User: What is the target, and where does the binder sit on it?

Reply: It is a helix-turn-helix domain-containing protein from Actinomycetes. The site runs from its N-terminus along its helices to a strand near its C-terminus. Everything said here about structures and binding is computed, not measured.

User: Here is the target: MSHARWKTLRERKLAEGYTEPDDVTETRREIRLSMALAKAVYDRRTELGLTQADLAERAGLTQAKISRIEGSDTVPTLPLLAKLADALDATLNIALDADDTRVNFTSHHTDAA

And here is the starting design, a 71-residue minibinder: SEEEFLEFVDYAFDILFDLIREFPDASDDELVELFYEYVEDDPEMSKFYEERGSEIADRLLRRIIRRLRNR

Predicted complex (target, then binder):
Amino acid sequence: MSHARWKTLRERKLAEGYTEPDDVTETRREIRLSMALAKAVYDRRTELGLTQADLAERAGLTQAKISRIEGSDTVPTLPLLAKLADALDATLNIALDADDTRVNFTSHHTDAA
Amino acid sequence: SEEEFLEFVDYAFDILFDLIREFPDASDDELVELFYEYVEDDPEMSKFYEERGSEIADRLLRRIIRRLRNR
């Protein structure tokens, strides 16, 4: 099934009032959060031109830990997220809602610098 | 974009959820193969591979499979 067809069917099912079992919903939310965070870390690290080893050194973590985070294998604790934000020279923004997950790093540096 | 990425995550999640229910005895490797066969020729899937690479795509699929099996 193509992505476009899947999207149409999913939108129709949701409009008809479909709700999934709670354990499936919880699983989906965990996966979405871990994947969103993994993408945010990867995108910011590569934007800064850092290797995983470079980021690990800055954050006081192991390269293996960075690799697991970027591979979506784990969701870091809040203290760990603070270390990542500092090492990535950014503010970490997390918005969690029943139907929405957003994770991004915003630069402290402006283009005018 | 983040929105497009999470939409892909939902797409992969839904397909793998159905495959696990249809093939409860399949291995993780077999489920990944079935997923790629199921989405063969999909332009959005090809775009994802070009942006992220097949290694990252495999890790994402296997993460979803493990969480669905251990829920």
């Amino acid at each position: 099934m193509s992505h476009a067809r899947w999207k149409t069917l999913r939108e129709r099912k949701l409009a008809e009032g479909y709700t999934e079992p709670d354990d499936v919903t919880e699983t989906r939310r965990e996966i979405r959060l871990s994947m969103a965070l993994a993408k945010a870390v990867y995108d910011r690290r590569t934007e800064l031109g850092l290797t995983q080893a470079d980021l690990a050194e800055r954050a006081g973590l192991t390269q293996a830990k960075i690799s697991r985070i970027e591979g979506s294998d784990t969701v870091p604790t809040l203290p760990l997220l603070a270390k990542l934000a500092d090492a990535l020279d950014a503010t970490l923004n997390i918005a969690l809602d029943a139907d929405d997950t957003r994770v991004n790093f915003t630069s402290h540096h402006t283009d005018a610098a | 974009s983040e929105e497009e990425f999470l939409e892909f995550v939902d797409y992969a999640f839904d397909i793998l959820f159905d495959l696990i229910r249809e093939f409860p005895d399949a291995s993780d490797d077999e489920l990944v193969e079935l997923f790629y066969e199921y989405v063969e020729d999909d332009p959005e899937m090809s775009k994802f591979y070009e942006e992220r690479g097949s290694e990252i795509a495999d890790r994402l699929l296997r993460r979803i499979i493990r969480r669905l099996r251990n829920r």

How do they meet?

Reply: Binder helix 1 lies along the site. Its F5, V9 and F13 cover target M35 and I31, its D10 and D14 pair with target arginines, and its Y11 rests against the target's N-terminus. Binder helix 4 adds packing on target I31 and M35, plus salt bridges to target E30.

User: The first round makes S1A/E7R/Y11F/I15M in the binder. What happens?

Reply: This is a poorer predicted binder than the start, which is kept. Lacking the tyrosine hydroxyl, binder F11 still touches target W6 but loses the hydrogen bonds to the backbone of target M1 and H3. Binder R7 gives up the salt bridge to target K7. Either loss could outweigh the new packing of binder M15 on target W6.

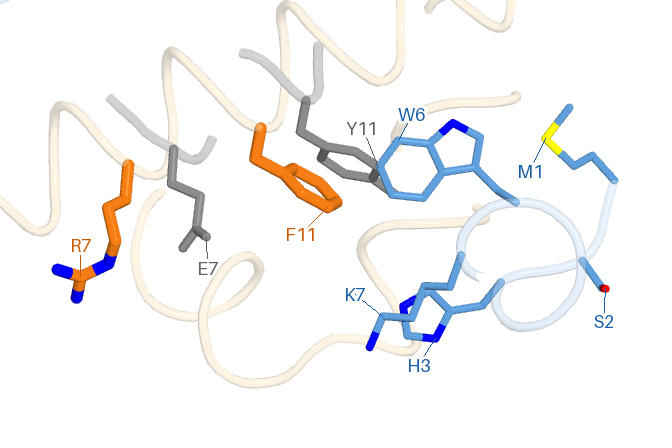
Y11F and E7R near target M1, H3, W6 and K7, with old side chains gray, new ones orange and target residues blue. Dashes in these pictures mark polar contacts in a single prediction; the text goes by what most predictions agree on, which may be fewer bonds.

User: What about F5R/D14E/R71G?

Reply: By the model, it is far less likely to bind, and it is dropped. Binder F5 lies on target M35 and K39, whereas arginine only grazes M35. The longer binder E14 trades its links to target W6 and R28 for salt bridges to R10 and K13, keeping some W6 packing but approaching the like-charged E20. Binder G71 loses the salt bridge to target D23.

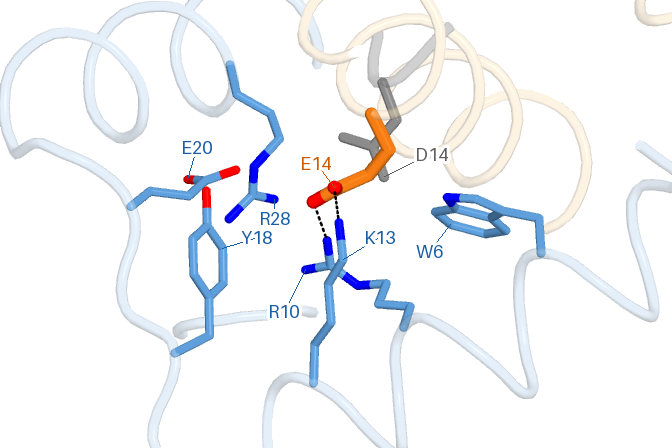
D14E among target W6, R10, K13, E20 and R28.

User: And F5Y/L6Q/E44A?

Reply: The result is a poorer predicted binder, so the start stays. Binder Y5 keeps its packing and adds a hydrogen bond to the target M35 backbone. Binder Q6 bonds to the target T101 backbone but leaves R32 and A36, and binder A44 loses target H3. The new polar contacts may not repay the lost packing.

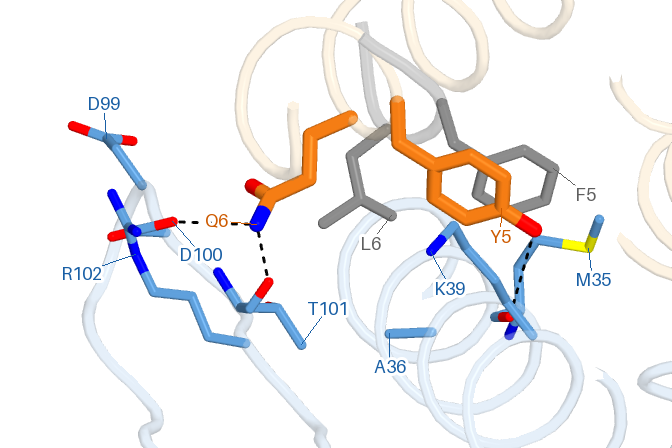
L6Q and F5Y beside target M35, A36, K39 and T101.

User: What does L60R do alone?

Reply: It makes a better predicted binder and becomes the best design so far. In binder helix 4, arginine packs on target M35 as leucine does, which its long aliphatic stem allows. Elsewhere, binder F48 gains target M35, and contacts with target H3 shift toward binder E7 and F8. The benefit may be indirect, since position 60 gains no partner.

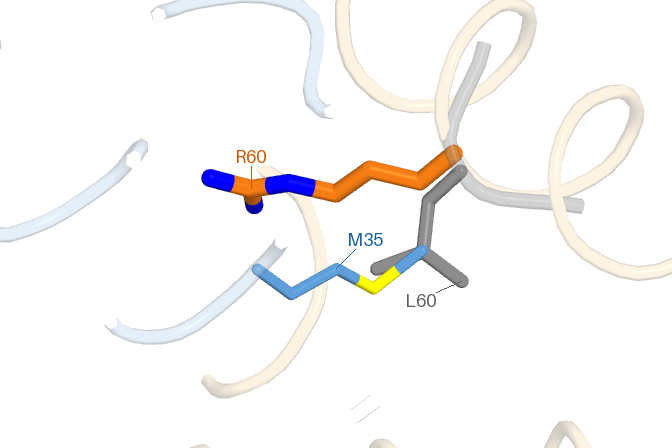
L60R next to target M35.

User: From there, how does E2Q/F8Q/D10L/R60M fare?

Reply: The model finds it less likely to bind, and it is set aside. Binder L10 cannot form the aspartate's salt bridges to target R28 and R32, a plausible cause. Binder Q2 and Q8 also lose packing, on target R102 and H3 respectively, while binder M60 still touches target M35.

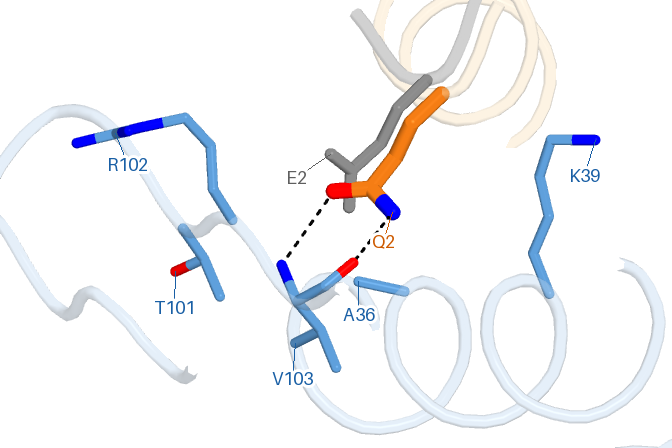
E2Q near target T101, R102 and V103.

User: What about just E7S?

Reply: Predicted binding is about the same, so the L60R design stays. Binder S7 keeps a hydrogen bond to target H3 but gives up packing and the salt bridge to target K7. That bridge appears dispensable.

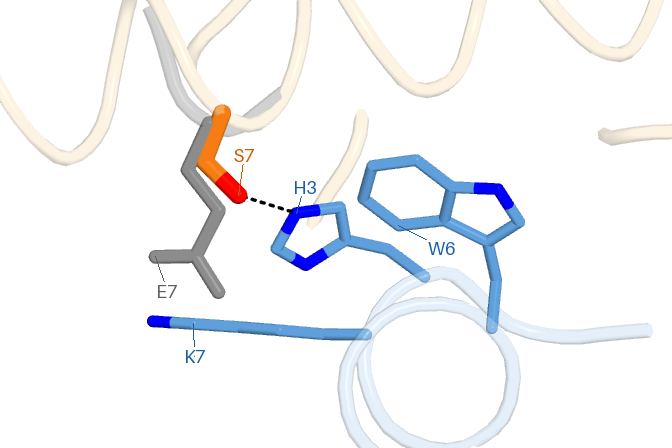
E7S beside target H3, W6 and K7.

User: And just E44D?

Reply: It is about equally likely to bind, by the model, and is not adopted. Binder E44, in helix 3, only brushes target H3, so the shorter aspartate has little to lose.

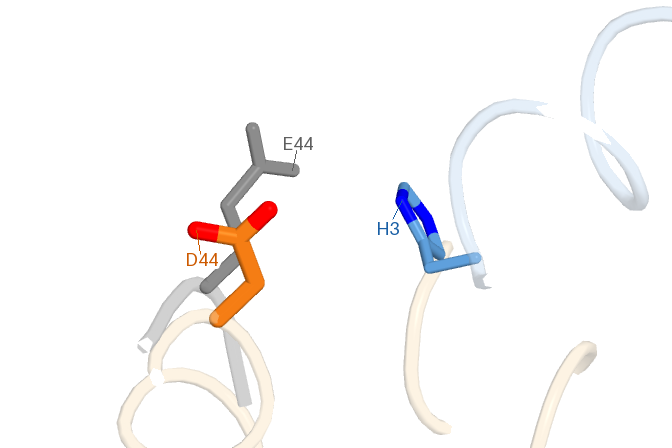
E44D near target H3.

User: Next is E2W/F13K/F17V/R63Q.

Reply: This is a much poorer predicted binder and is discarded. The model cannot place it reliably, so its contacts are unknown. In the best design so far, binder F13 and F17 cover the patch around target V24. Putting a charge and a smaller side chain there may disrupt it, though the other mutations also replace interface residues.

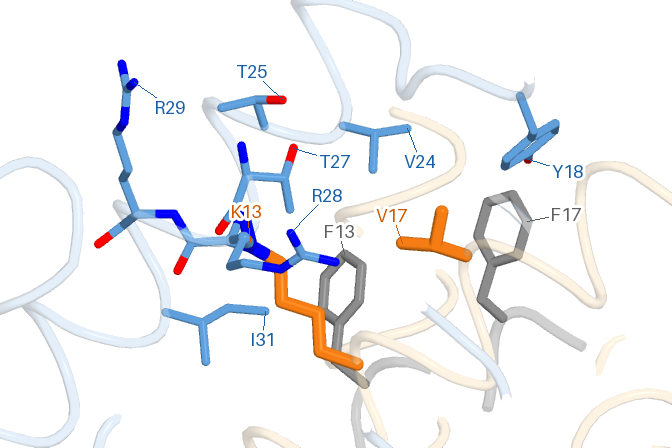
F13K and F17V with target V24, T27, R28 and I31.

User: How about F8N/F13I/R59Q?

Reply: Predicted binding barely moves, and nothing is carried forward. Binder I13 packs on target R28 and I31, suggesting that a branched hydrophobic residue can replace the ring. Binder N8 swaps packing on target H3 for a hydrogen bond. Binder Q59 keeps target G71 but loses the links to S67 and D73.

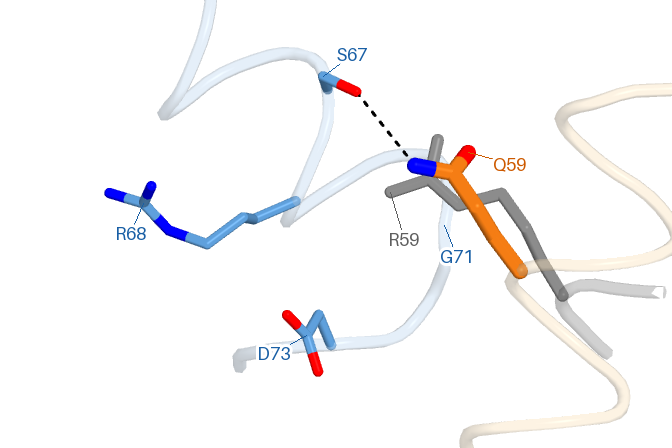
R59Q near target S67, G71 and D73.

User: What does R67K change?

Reply: It is a comparable predicted binder, so the best design so far stands. In binder helix 4, lysine offers a similar long, positive side chain, preserving the salt bridge to target E30 and the packing on I31.

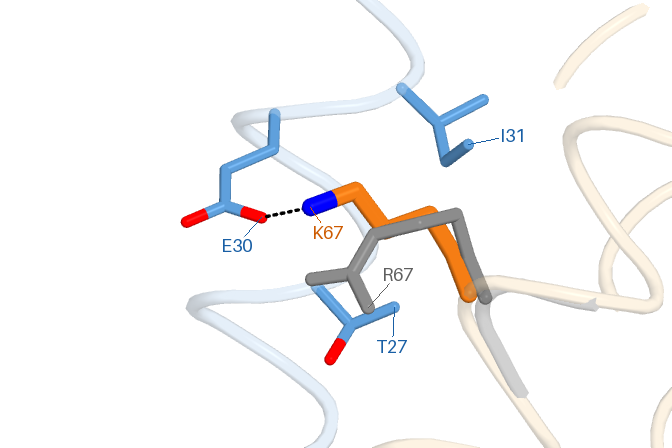
R67K beside target T27, E30 and I31.

User: And E7K/Y11S/I56V/I64F?

Reply: By the model, this design is much less likely to bind, and it is dropped. Binder K7 and S11 both lose their hold on the target's N-terminal region, while binder V56 and F64 keep the old partners. Serine is probably too short to replace Y11, and a lysine may be unwelcome near target K7.

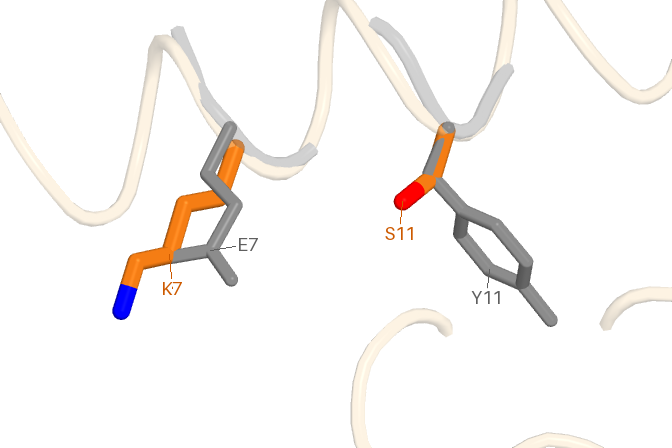
Y11S and E7K, with the old binder laid onto the new pose and no target residue close enough to be drawn.

User: What comes of E2M/Y38R/E44K/R71L?

Reply: The prediction is essentially level, so these are not kept. Binder M2 moves from the target strand at R102 and V103 to helical A36, K39 and A40. Binder R38 loses target M1, K44 has no lasting contact, and L71 replaces the salt bridge to target D23 with packing. These peripheral contacts seem exchangeable.

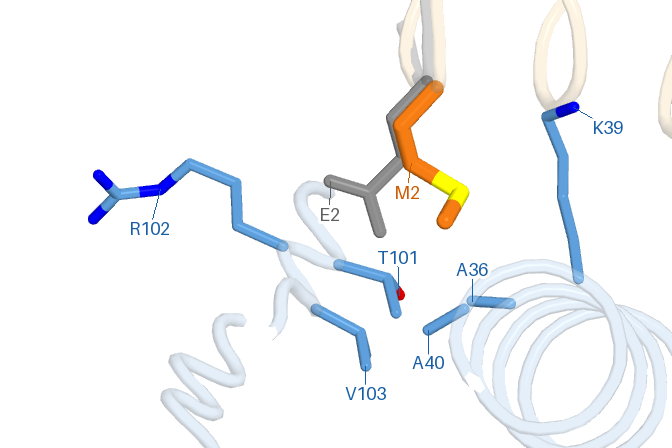
E2M among target A36, K39, A40, R102 and V103.

User: And E2S/L6Q/R71K?

Reply: This one is neither a better nor a poorer predicted binder, and the L60R design remains. Binder S2 scarcely reaches target V103, and binder K71 loses target D23. Binder Q6 now packs on target R32 and bonds to its backbone, so glutamine can be tolerated here and cannot simply be blamed for round 3.

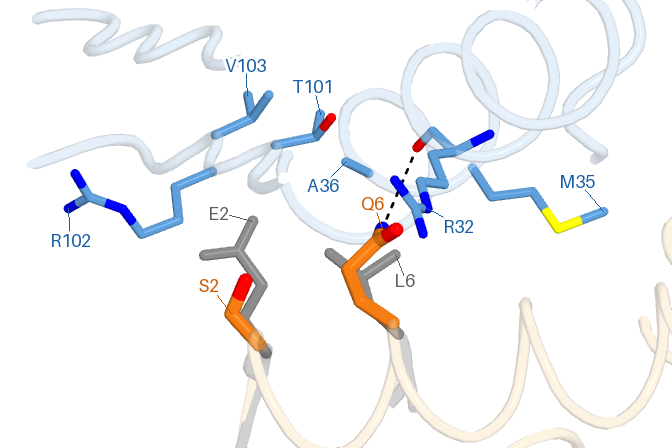
L6Q and E2S near target R32, A36, T101 and V103.

User: What happens with E7S/E44D/R63A?

Reply: It is more likely to bind, by the model, and becomes the best design so far. Binder A63 loses the salt bridge to target E30 but still touches S72. Meanwhile binder R66 bonds to the target D73 backbone, and binder R67 to target S34 and the S72 backbone. E7S and E44D are each neutral alone, which points to R63A or the combination. A small residue may let helix 4 settle against the target loop.

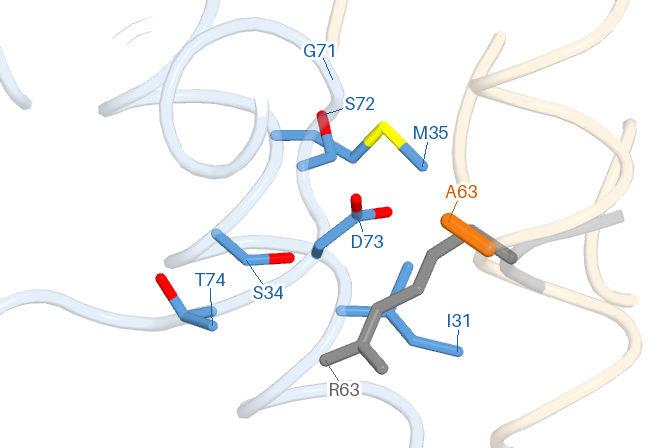
R63A near target I31, M35, S72 and D73.

User: Building on that, what about E2Q/F5H/S7L/D10Y?

Reply: It is a far poorer predicted binder and is not kept. The binder shifts on the target. Its Y10 packs on target R32 without the salt bridges to R28 and R32, its L7 loses target H3, and its Q2 loosens from the target strand. Binder H5 retains target M35 and K39. As in round 5, losing D10 is a suspect, but it is not isolated.

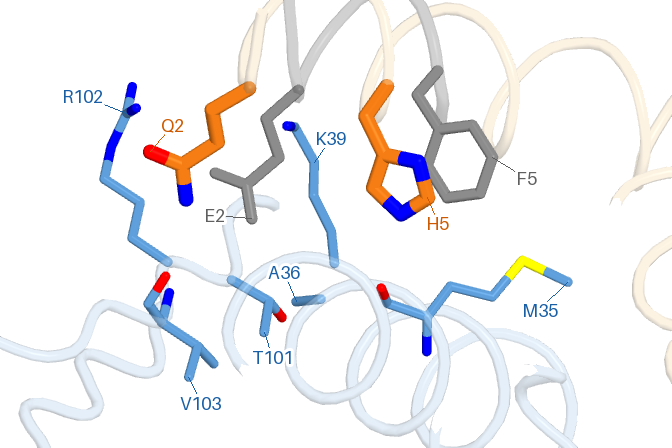
E2Q and F5H beside target M35, K39, R102 and V103.

User: How does E51K/R52Y/R59S/R67A do?

Reply: This is a better predicted binder, and it takes over as the best design so far. Binder positions 51 and 52, in helix 3, go from no stable contact to packing on target Y42. Binder K51 also pairs with target D43, despite lying near target K39. The smaller binder S59 and A67 shed salt bridges but keep touching target G71 and I31, respectively. The added patch may explain the gain, though no mutation is tested alone.

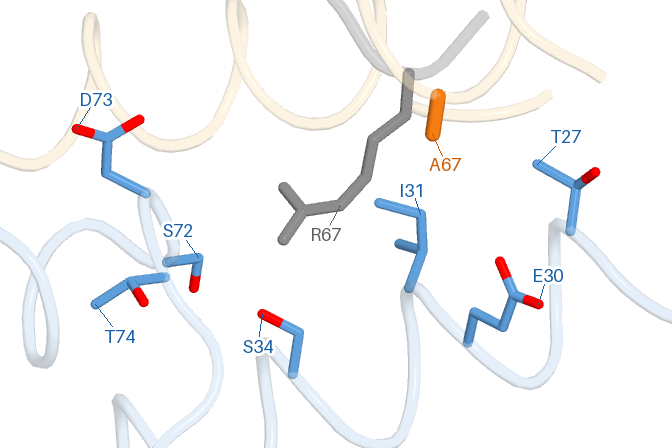
R67A near target E30, I31, S34 and S72.

User: And F8Y/F13M/D42I/I56L?

Reply: The model rates it far less likely to bind, so it is dropped. Binder Y8 loses target H3, binder I42 loses the hydrogen bond to the H3 backbone, and binder Y11 lets go of target M1. Binder M13 leaves target V24 and T27, but so does the tolerated I13, and binder L56 keeps target Y42. A weakened hold on the N-terminus therefore seems the likelier explanation.

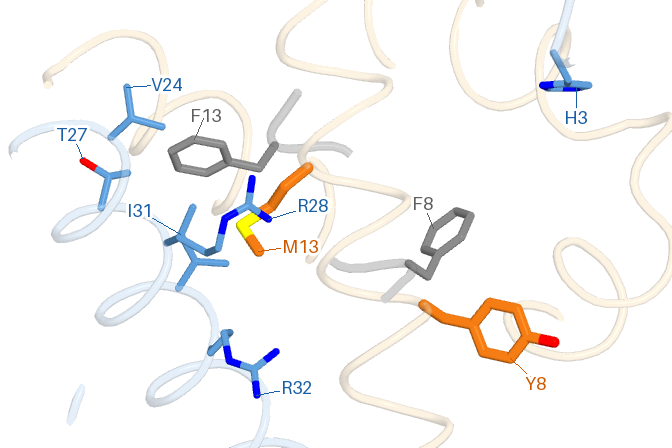
F13M and F8Y with target H3, V24, T27, R28 and I31.

User: Which design is best overall?

Reply: The round 16 design, carrying E7S/E44D/E51K/R52Y/R59S/L60R/R63A/R67A. It is a far better predicted binder than the start, with a confidently modelled interface.

Its sequence is: SEEEFLSFVDYAFDILFDLIREFPDASDDELVELFYEYVEDDPDMSKFYEKYGSEIADSRLRAIIRALRNR

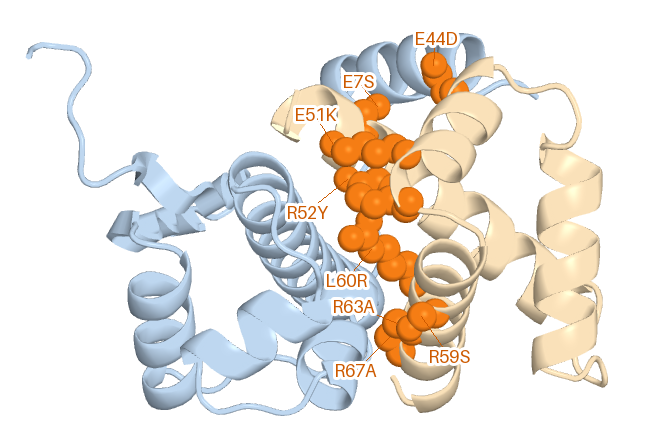
The whole final complex, with the target pale blue, the binder pale orange and side chains that differ from the start as orange spheres.

User: What does this target want from a binder?

Reply: The predictions favor hydrophobic residues at binder positions 5, 9, 13, 17 and 64, covering target V24, I31 and M35. They favor aspartates at binder 10 and 14, facing target R10, R28 and R32, and tyrosine at binder 11, supported by S7, F8 and D42, against the target's N-terminus. Further along, they favor binder K51 and Y52 at target Y42 and D43, R60 on target M35, and small residues at binder 59, 63 and 67. Binder positions 2, 44 and 71 look permissive.

The predictions argue against replacing binder F5, D10 or Y11, putting a positive charge at binder 7 or 13, or making binder 42 hydrophobic. Those warnings all come from combined mutations, so each individual one remains an inference.